The target is large ribosomal subunit protein bL25 from Actinomycetota. Its binding site is made mostly of strands and loops, with a short stretch of helix, and mixes hydrophobic and charged side chains.

Target sequence: MDVTLTANVGRTTGSRPSNRLRDEGQIPGVLYGLGGDAITLAVDRRELRQALTTDAGLNAIITLDVDGSDELCIVRELQRHPIRNDVVHVDFIRVDPNAEILVEVPLVLEGEAKQVLAEQGVVDQVHYTLSVYAKPSAIPNELVIDVSEMAVGDTITVADLTLPSGARTEAEPDEVLVTASVTRAALEEEGEEAAEGEEGAEGEAAEGGDAEDAGGEAAEASDES

The starting design, a 94-residue minibinder: MNRREREYIARVMQELRREILRRFPSAAGRGLRYNNMALENPETGRREYRYSITYLDRDGEPLYFLILLDEPSSIREFERRYREMREEIFRILR

All structures and binding changes here are computed predictions, not measurements. Each mutant is compared with its parent, the best design so far.

## Mutant 1: A38I+R47P

What verdict would you give A38I+R47P for binding the target? Neutral; predicted binding is flat, and the parent stays.

On binder strand 1, A38 only grazes the target, whereas I38 forms a backbone hydrogen bond with target L102 and rests against target E104. On strand 2, proline gives up R47's contact with target L102. The gain and loss may cancel.

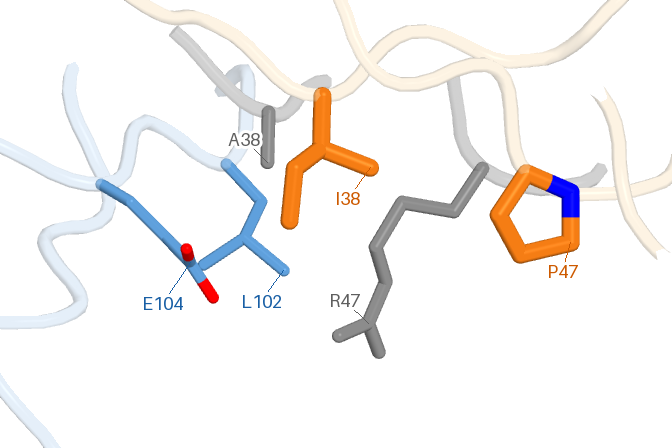
A38I+R47P near target L102 and E104, with old side chains gray, new ones orange and target residues blue. These views use one predicted model apiece and draw its polar contacts as dashes; the description keeps to bonds found in a majority of the models.

## Mutant 2: R3E+E43D

Would you expect R3E+E43D to destabilise the complex? No, predicted stability stays about the same, and neither replacement is kept.

In binder helix 1, R3E turns a salt bridge with target E175 into a meeting of like charges. In a binder loop, D43 gains a hydrogen bond to the backbone of target L34, which may compensate.

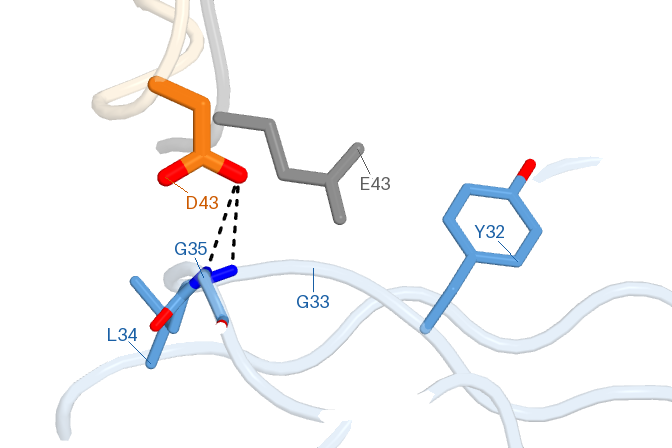
E43D beside target Y32, G33, L34 and G35.

## Mutant 3: L63R

Does binding survive L63R intact? Yes, it is predicted to hold level, so the parent stays.

L63, on binder strand 3, lies against target N85. Arginine's long side chain preserves that contact and adds a hydrogen bond to the same residue's backbone, without evident benefit.

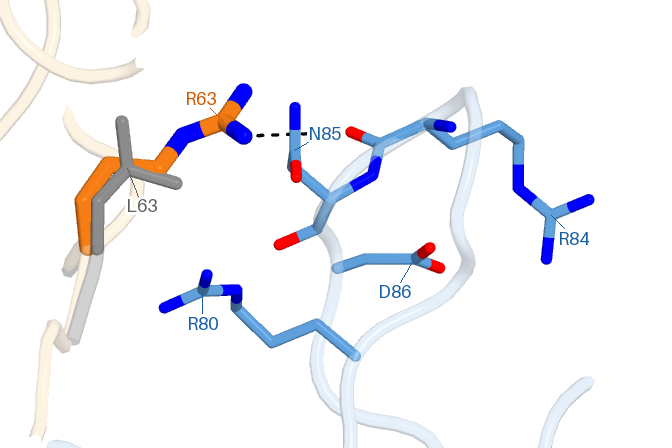
L63R with target R80, R84, N85 and D86.

## Mutant 4: N36G

How would you judge N36G for binding? Favourable; predicted binding goes up, and this mutant becomes the parent.

On binder strand 1, N36 leans on target P106. Glycine instead makes a backbone-to-backbone hydrogen bond with target E104, suggesting that removing the side chain lets the strands draw together. The binder shifts, and its R6 trades a salt bridge with target E104 for one with E170.

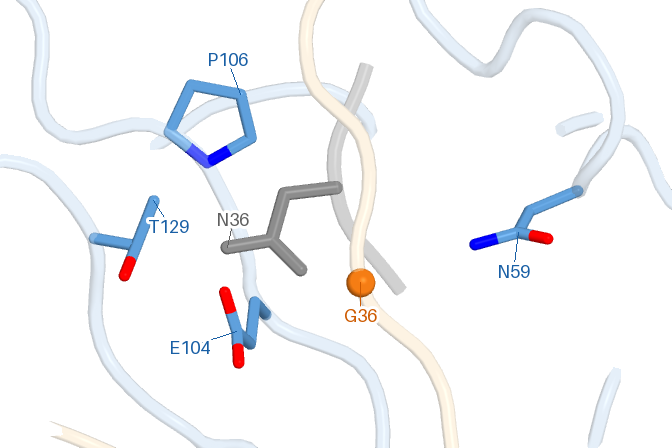
N36G among target N59, E104, P106 and T129.

## Mutant 5: E48D

Should E48D destabilise the complex? No, the complex is predicted to be stabilised, and D48 joins G36 in the parent.

Either acid on binder strand 2 forms a salt bridge with target R76, though the shorter aspartate no longer lies along it. The shorter reach may favour a better seating: the binder moves, its A10 meets target T129, and its N35 hydrogen-bonds to the backbone of target L58.

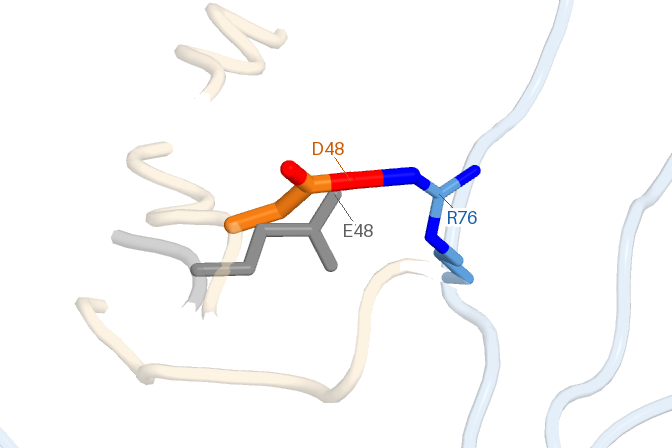
E48D beside target R76.

## Mutant 6: E61R

Does binding come through E61R intact? Yes, modelled binding is about the same, and the parent keeps E61.

Reversing this charge on binder strand 3 removes a salt bridge with target R49 and leaves only a glancing contact. That bridge apparently contributes little, as is common when water competes for charged groups.

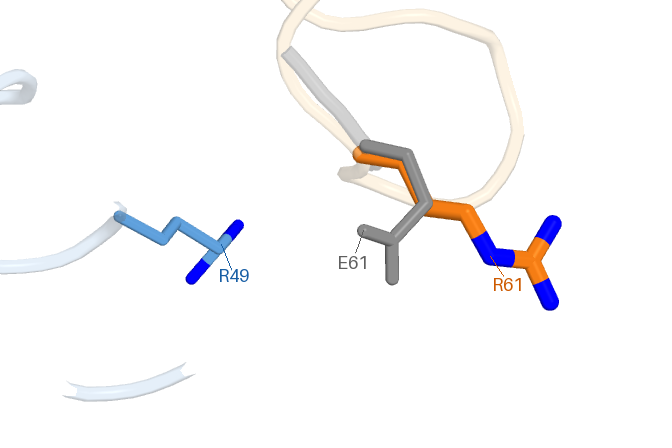
E61R beside target R49.

## Mutant 7: E40D

What is your verdict on E40D? Neutral; computed binding is flat, and the parent is unchanged.

E40, on binder strand 1, only brushes target L34, R76 and I93. Aspartate has no lasting target contact but keeps the negative charge, so little seems to be lost.

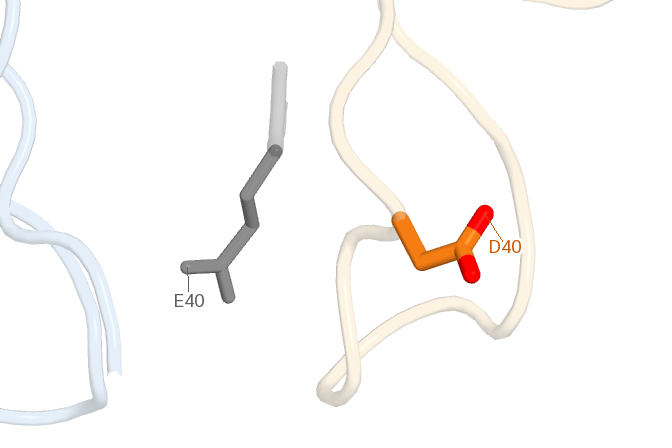
E40D, with the old binder laid onto the new pose and no target residue close enough to draw.

## Mutant 8: R33Y

Would you expect R33Y to destabilise the complex? Yes, it is predicted to, and the replacement is dropped.

R33, on binder strand 1, lies against target D55 and hydrogen-bonds to its backbone. Tyrosine merely skims target N141. The binder shifts, and its N35 and T54 lose contacts with target L58. The rigid ring may fit poorly beside this target loop.

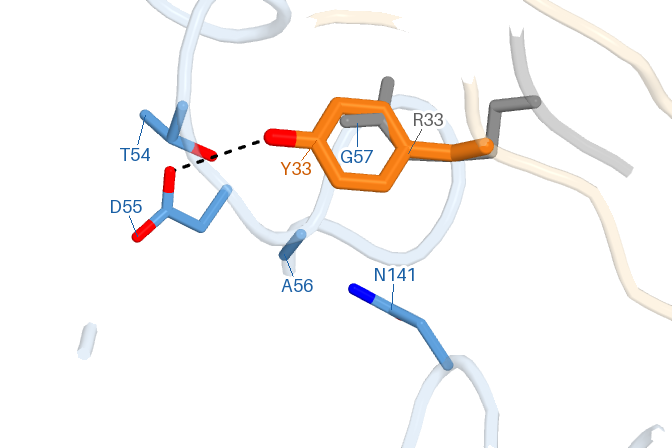
R33Y with target T54, D55, A56, G57 and N141.

## Mutant 9: R11L+D48Q

Does binding survive R11L+D48Q intact? No, predicted binding weakens, and the parent stays.

In binder helix 1, leucine loses R11's contact with target Y128. On strand 2, neutral glutamine cannot maintain D48's salt bridge with target R76. The pose also changes, and either replacement could be responsible.

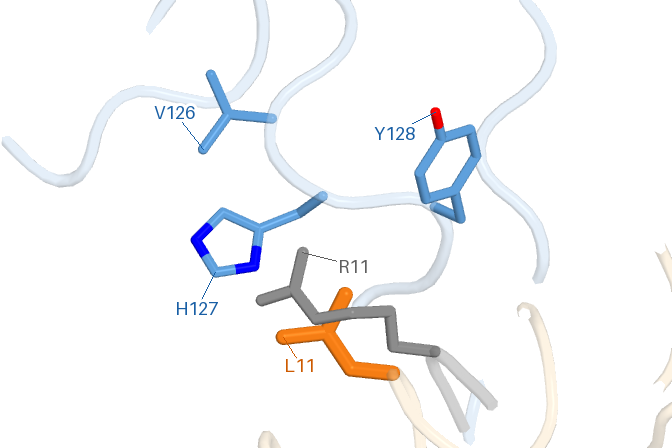
R11L near target V126, H127 and Y128.

## Mutant 10: M37F+R47M

What verdict does M37F+R47M earn? Very unfavourable; predicted binding falls sharply, and both are discarded.

M37, on binder strand 1, nestles among target N59, I74, I101 and V103. In a shifted pose, phenylalanine loses both isoleucines, perhaps because a ring cannot bend as methionine does. Binder position 47 has only faint contacts before and after, so M37F is the likelier cause, though it is not tested alone.

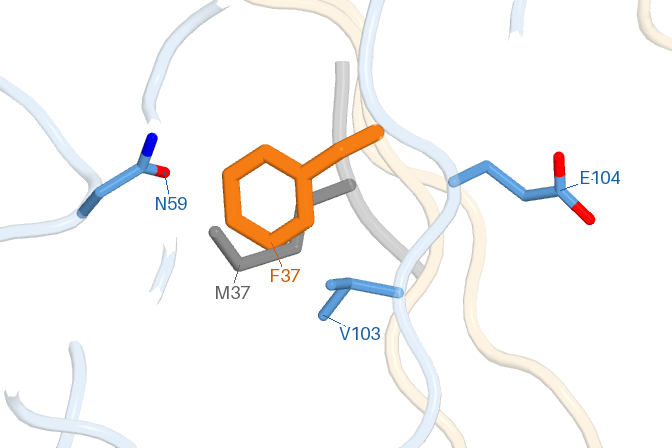
M37F near target N59, V103 and E104, with the old binder laid onto the new pose.

## Mutant 11: R11K+G60L

Is R11K+G60L likely to destabilise the complex? Yes, the predicted loss is large, and neither is kept.

Lysine preserves binder R11's contact with target Y128, and position 60 on binder strand 3 hardly reaches target R49 either way. These contacts do not explain the drop. The binder moves, possibly because leucine cannot adopt a backbone shape open to glycine, but the two effects are not separated.

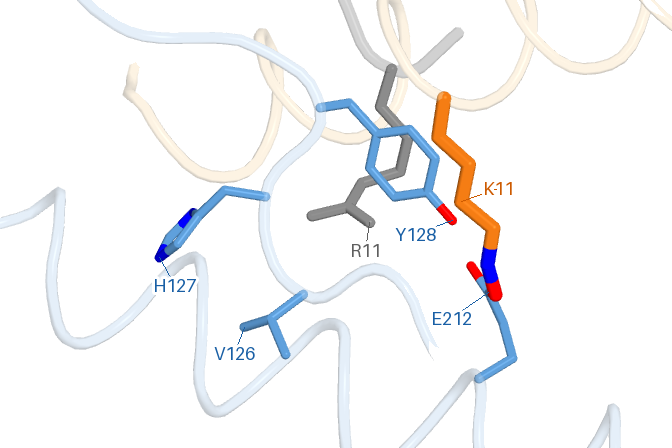
R11K with target V126, H127, Y128 and E212.

## Mutant 12: E40R

Does binding withstand E40R? No, modelled binding weakens greatly, and the parent keeps E40.

Arginine makes no stable target contact, but neither does the tolerated aspartate. Here the binder shifts, separating its L39 from target R76 and breaking its N35 hydrogen bond to target L58. Charge is a plausible cause, since the original glutamate sits near the target's positive R76.

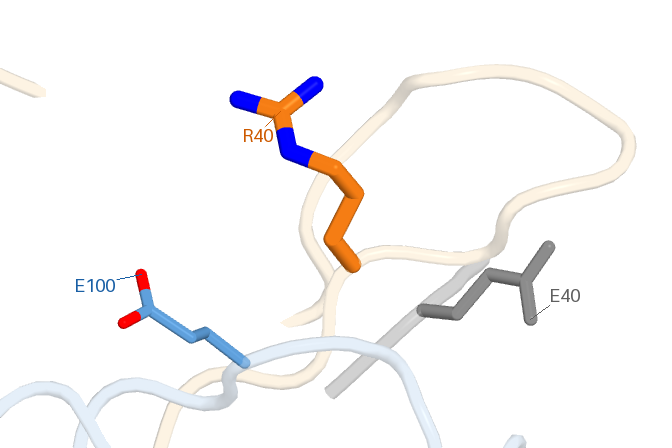
E40R and target E100, with the old binder laid onto the new pose.

## Mutant 13: L63T

How would you rate L63T for binding? Unfavourable; predicted binding goes down, and L63 stays.

Threonine loses the contact with target N85 and only grazes target R80. Leucine and arginine both reach that asparagine, so length appears to matter more here than hydrophobicity.

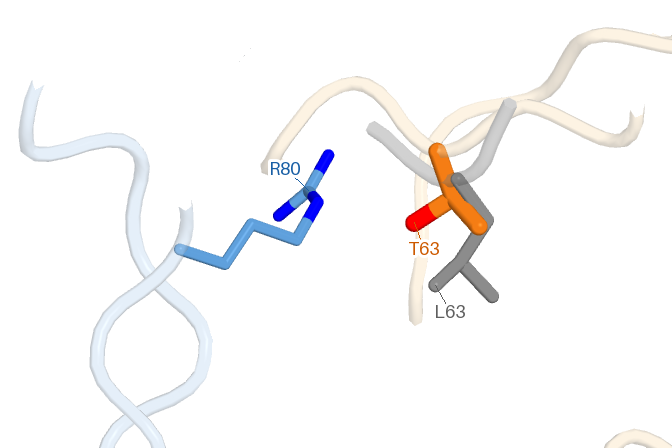
L63T and target R80, with the old binder laid onto the new pose.

## Mutant 14: A38P+R47V

Would A38P+R47V destabilise the complex? Yes, computed stability falls, and the parent stays.

In this parent, binder A38 makes a backbone hydrogen bond with target L102. Proline, which has no amide hydrogen, loses that bond and rests on target V103. Valine loses binder R47's faint contacts with target L102 and Y133. Disrupted strand pairing is the likelier explanation, though R47V may contribute.

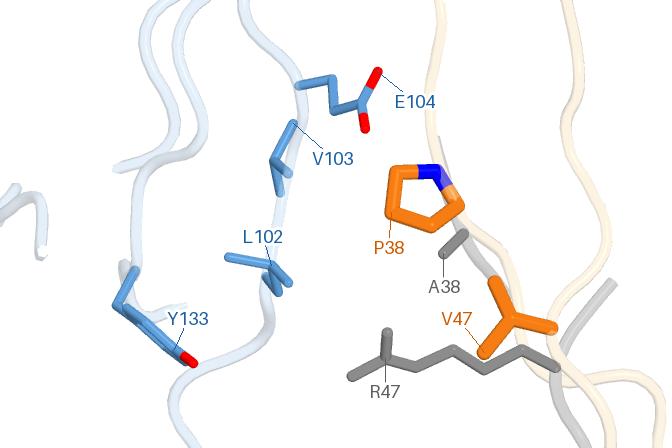
A38P+R47V with target L102, V103, E104 and Y133.

## Mutant 15: Q14T+R33M

Does binding survive Q14T+R33M intact? Yes, and it is predicted to improve, so both are carried forward.

In binder helix 1, threonine retains Q14's contact with target Y128. Methionine gives up R33's hold on target D55 and settles against target G57, while binder N35 gains packing against target G57 and L58. A flexible nonpolar chain may suit this loop better than tyrosine's ring, but the credit belongs to the pair.

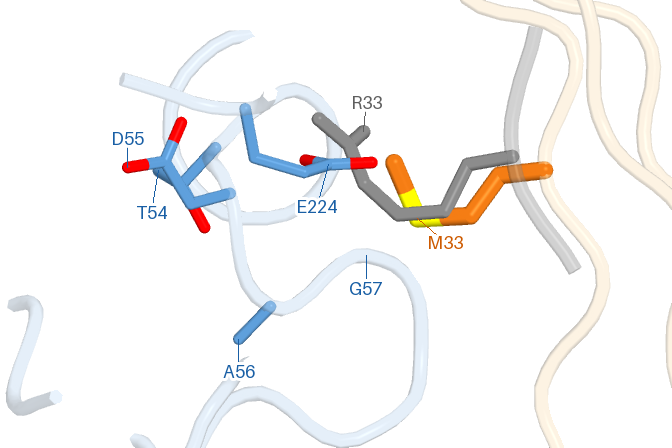
R33M with target T54, D55, A56, G57 and E224.

## What the target wants

The best design is mutant 15, which carries Q14T+R33M+N36G+E48D and is predicted to bind far better than the start, with a confidently modelled interface.

Final sequence: MNRREREYIARVMTELRREILRRFPSAAGRGLMYNGMALENPETGRRDYRYSITYLDRDGEPLYFLILLDEPSSIREFERRYREMREEIFRILR

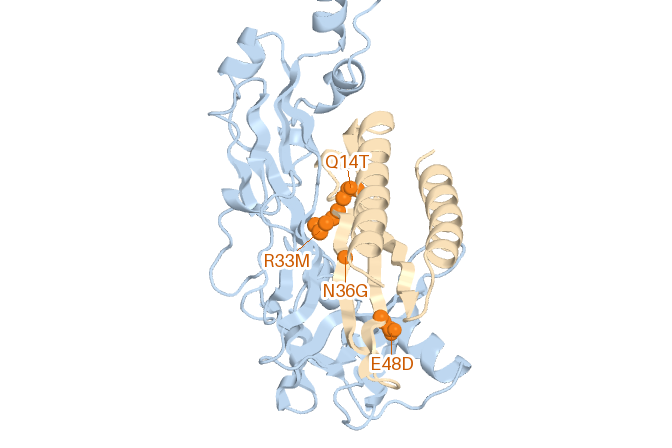
The final complex, with the target pale blue, the binder pale orange and side chains that differ from the start as orange spheres.

The predictions favour a binder whose strand 1 pairs with the backbone of target L102 and E104, using glycine at 36 and a residue with an amide hydrogen at 38. Flexible methionine appears to suit the largely hydrophobic patch around binder position 37 and, in combination with T14, position 33. Aspartate is preferred at binder position 48, opposite target R76, and position 63 needs enough length to reach target N85. Binder N35 and R50 hydrogen-bond to the target backbone, and binder Y64 and L66 cover target L58 and L78, though none of these is varied.

The predictions tolerate charge reversal at binder position 61, and at 3 alongside E43D. They disfavour tyrosine at 33, threonine at 63 and especially arginine at 40. R11L+D48Q and A38P+R47V are disfavoured as pairs, and M37F+R47M and R11K+G60L strongly so.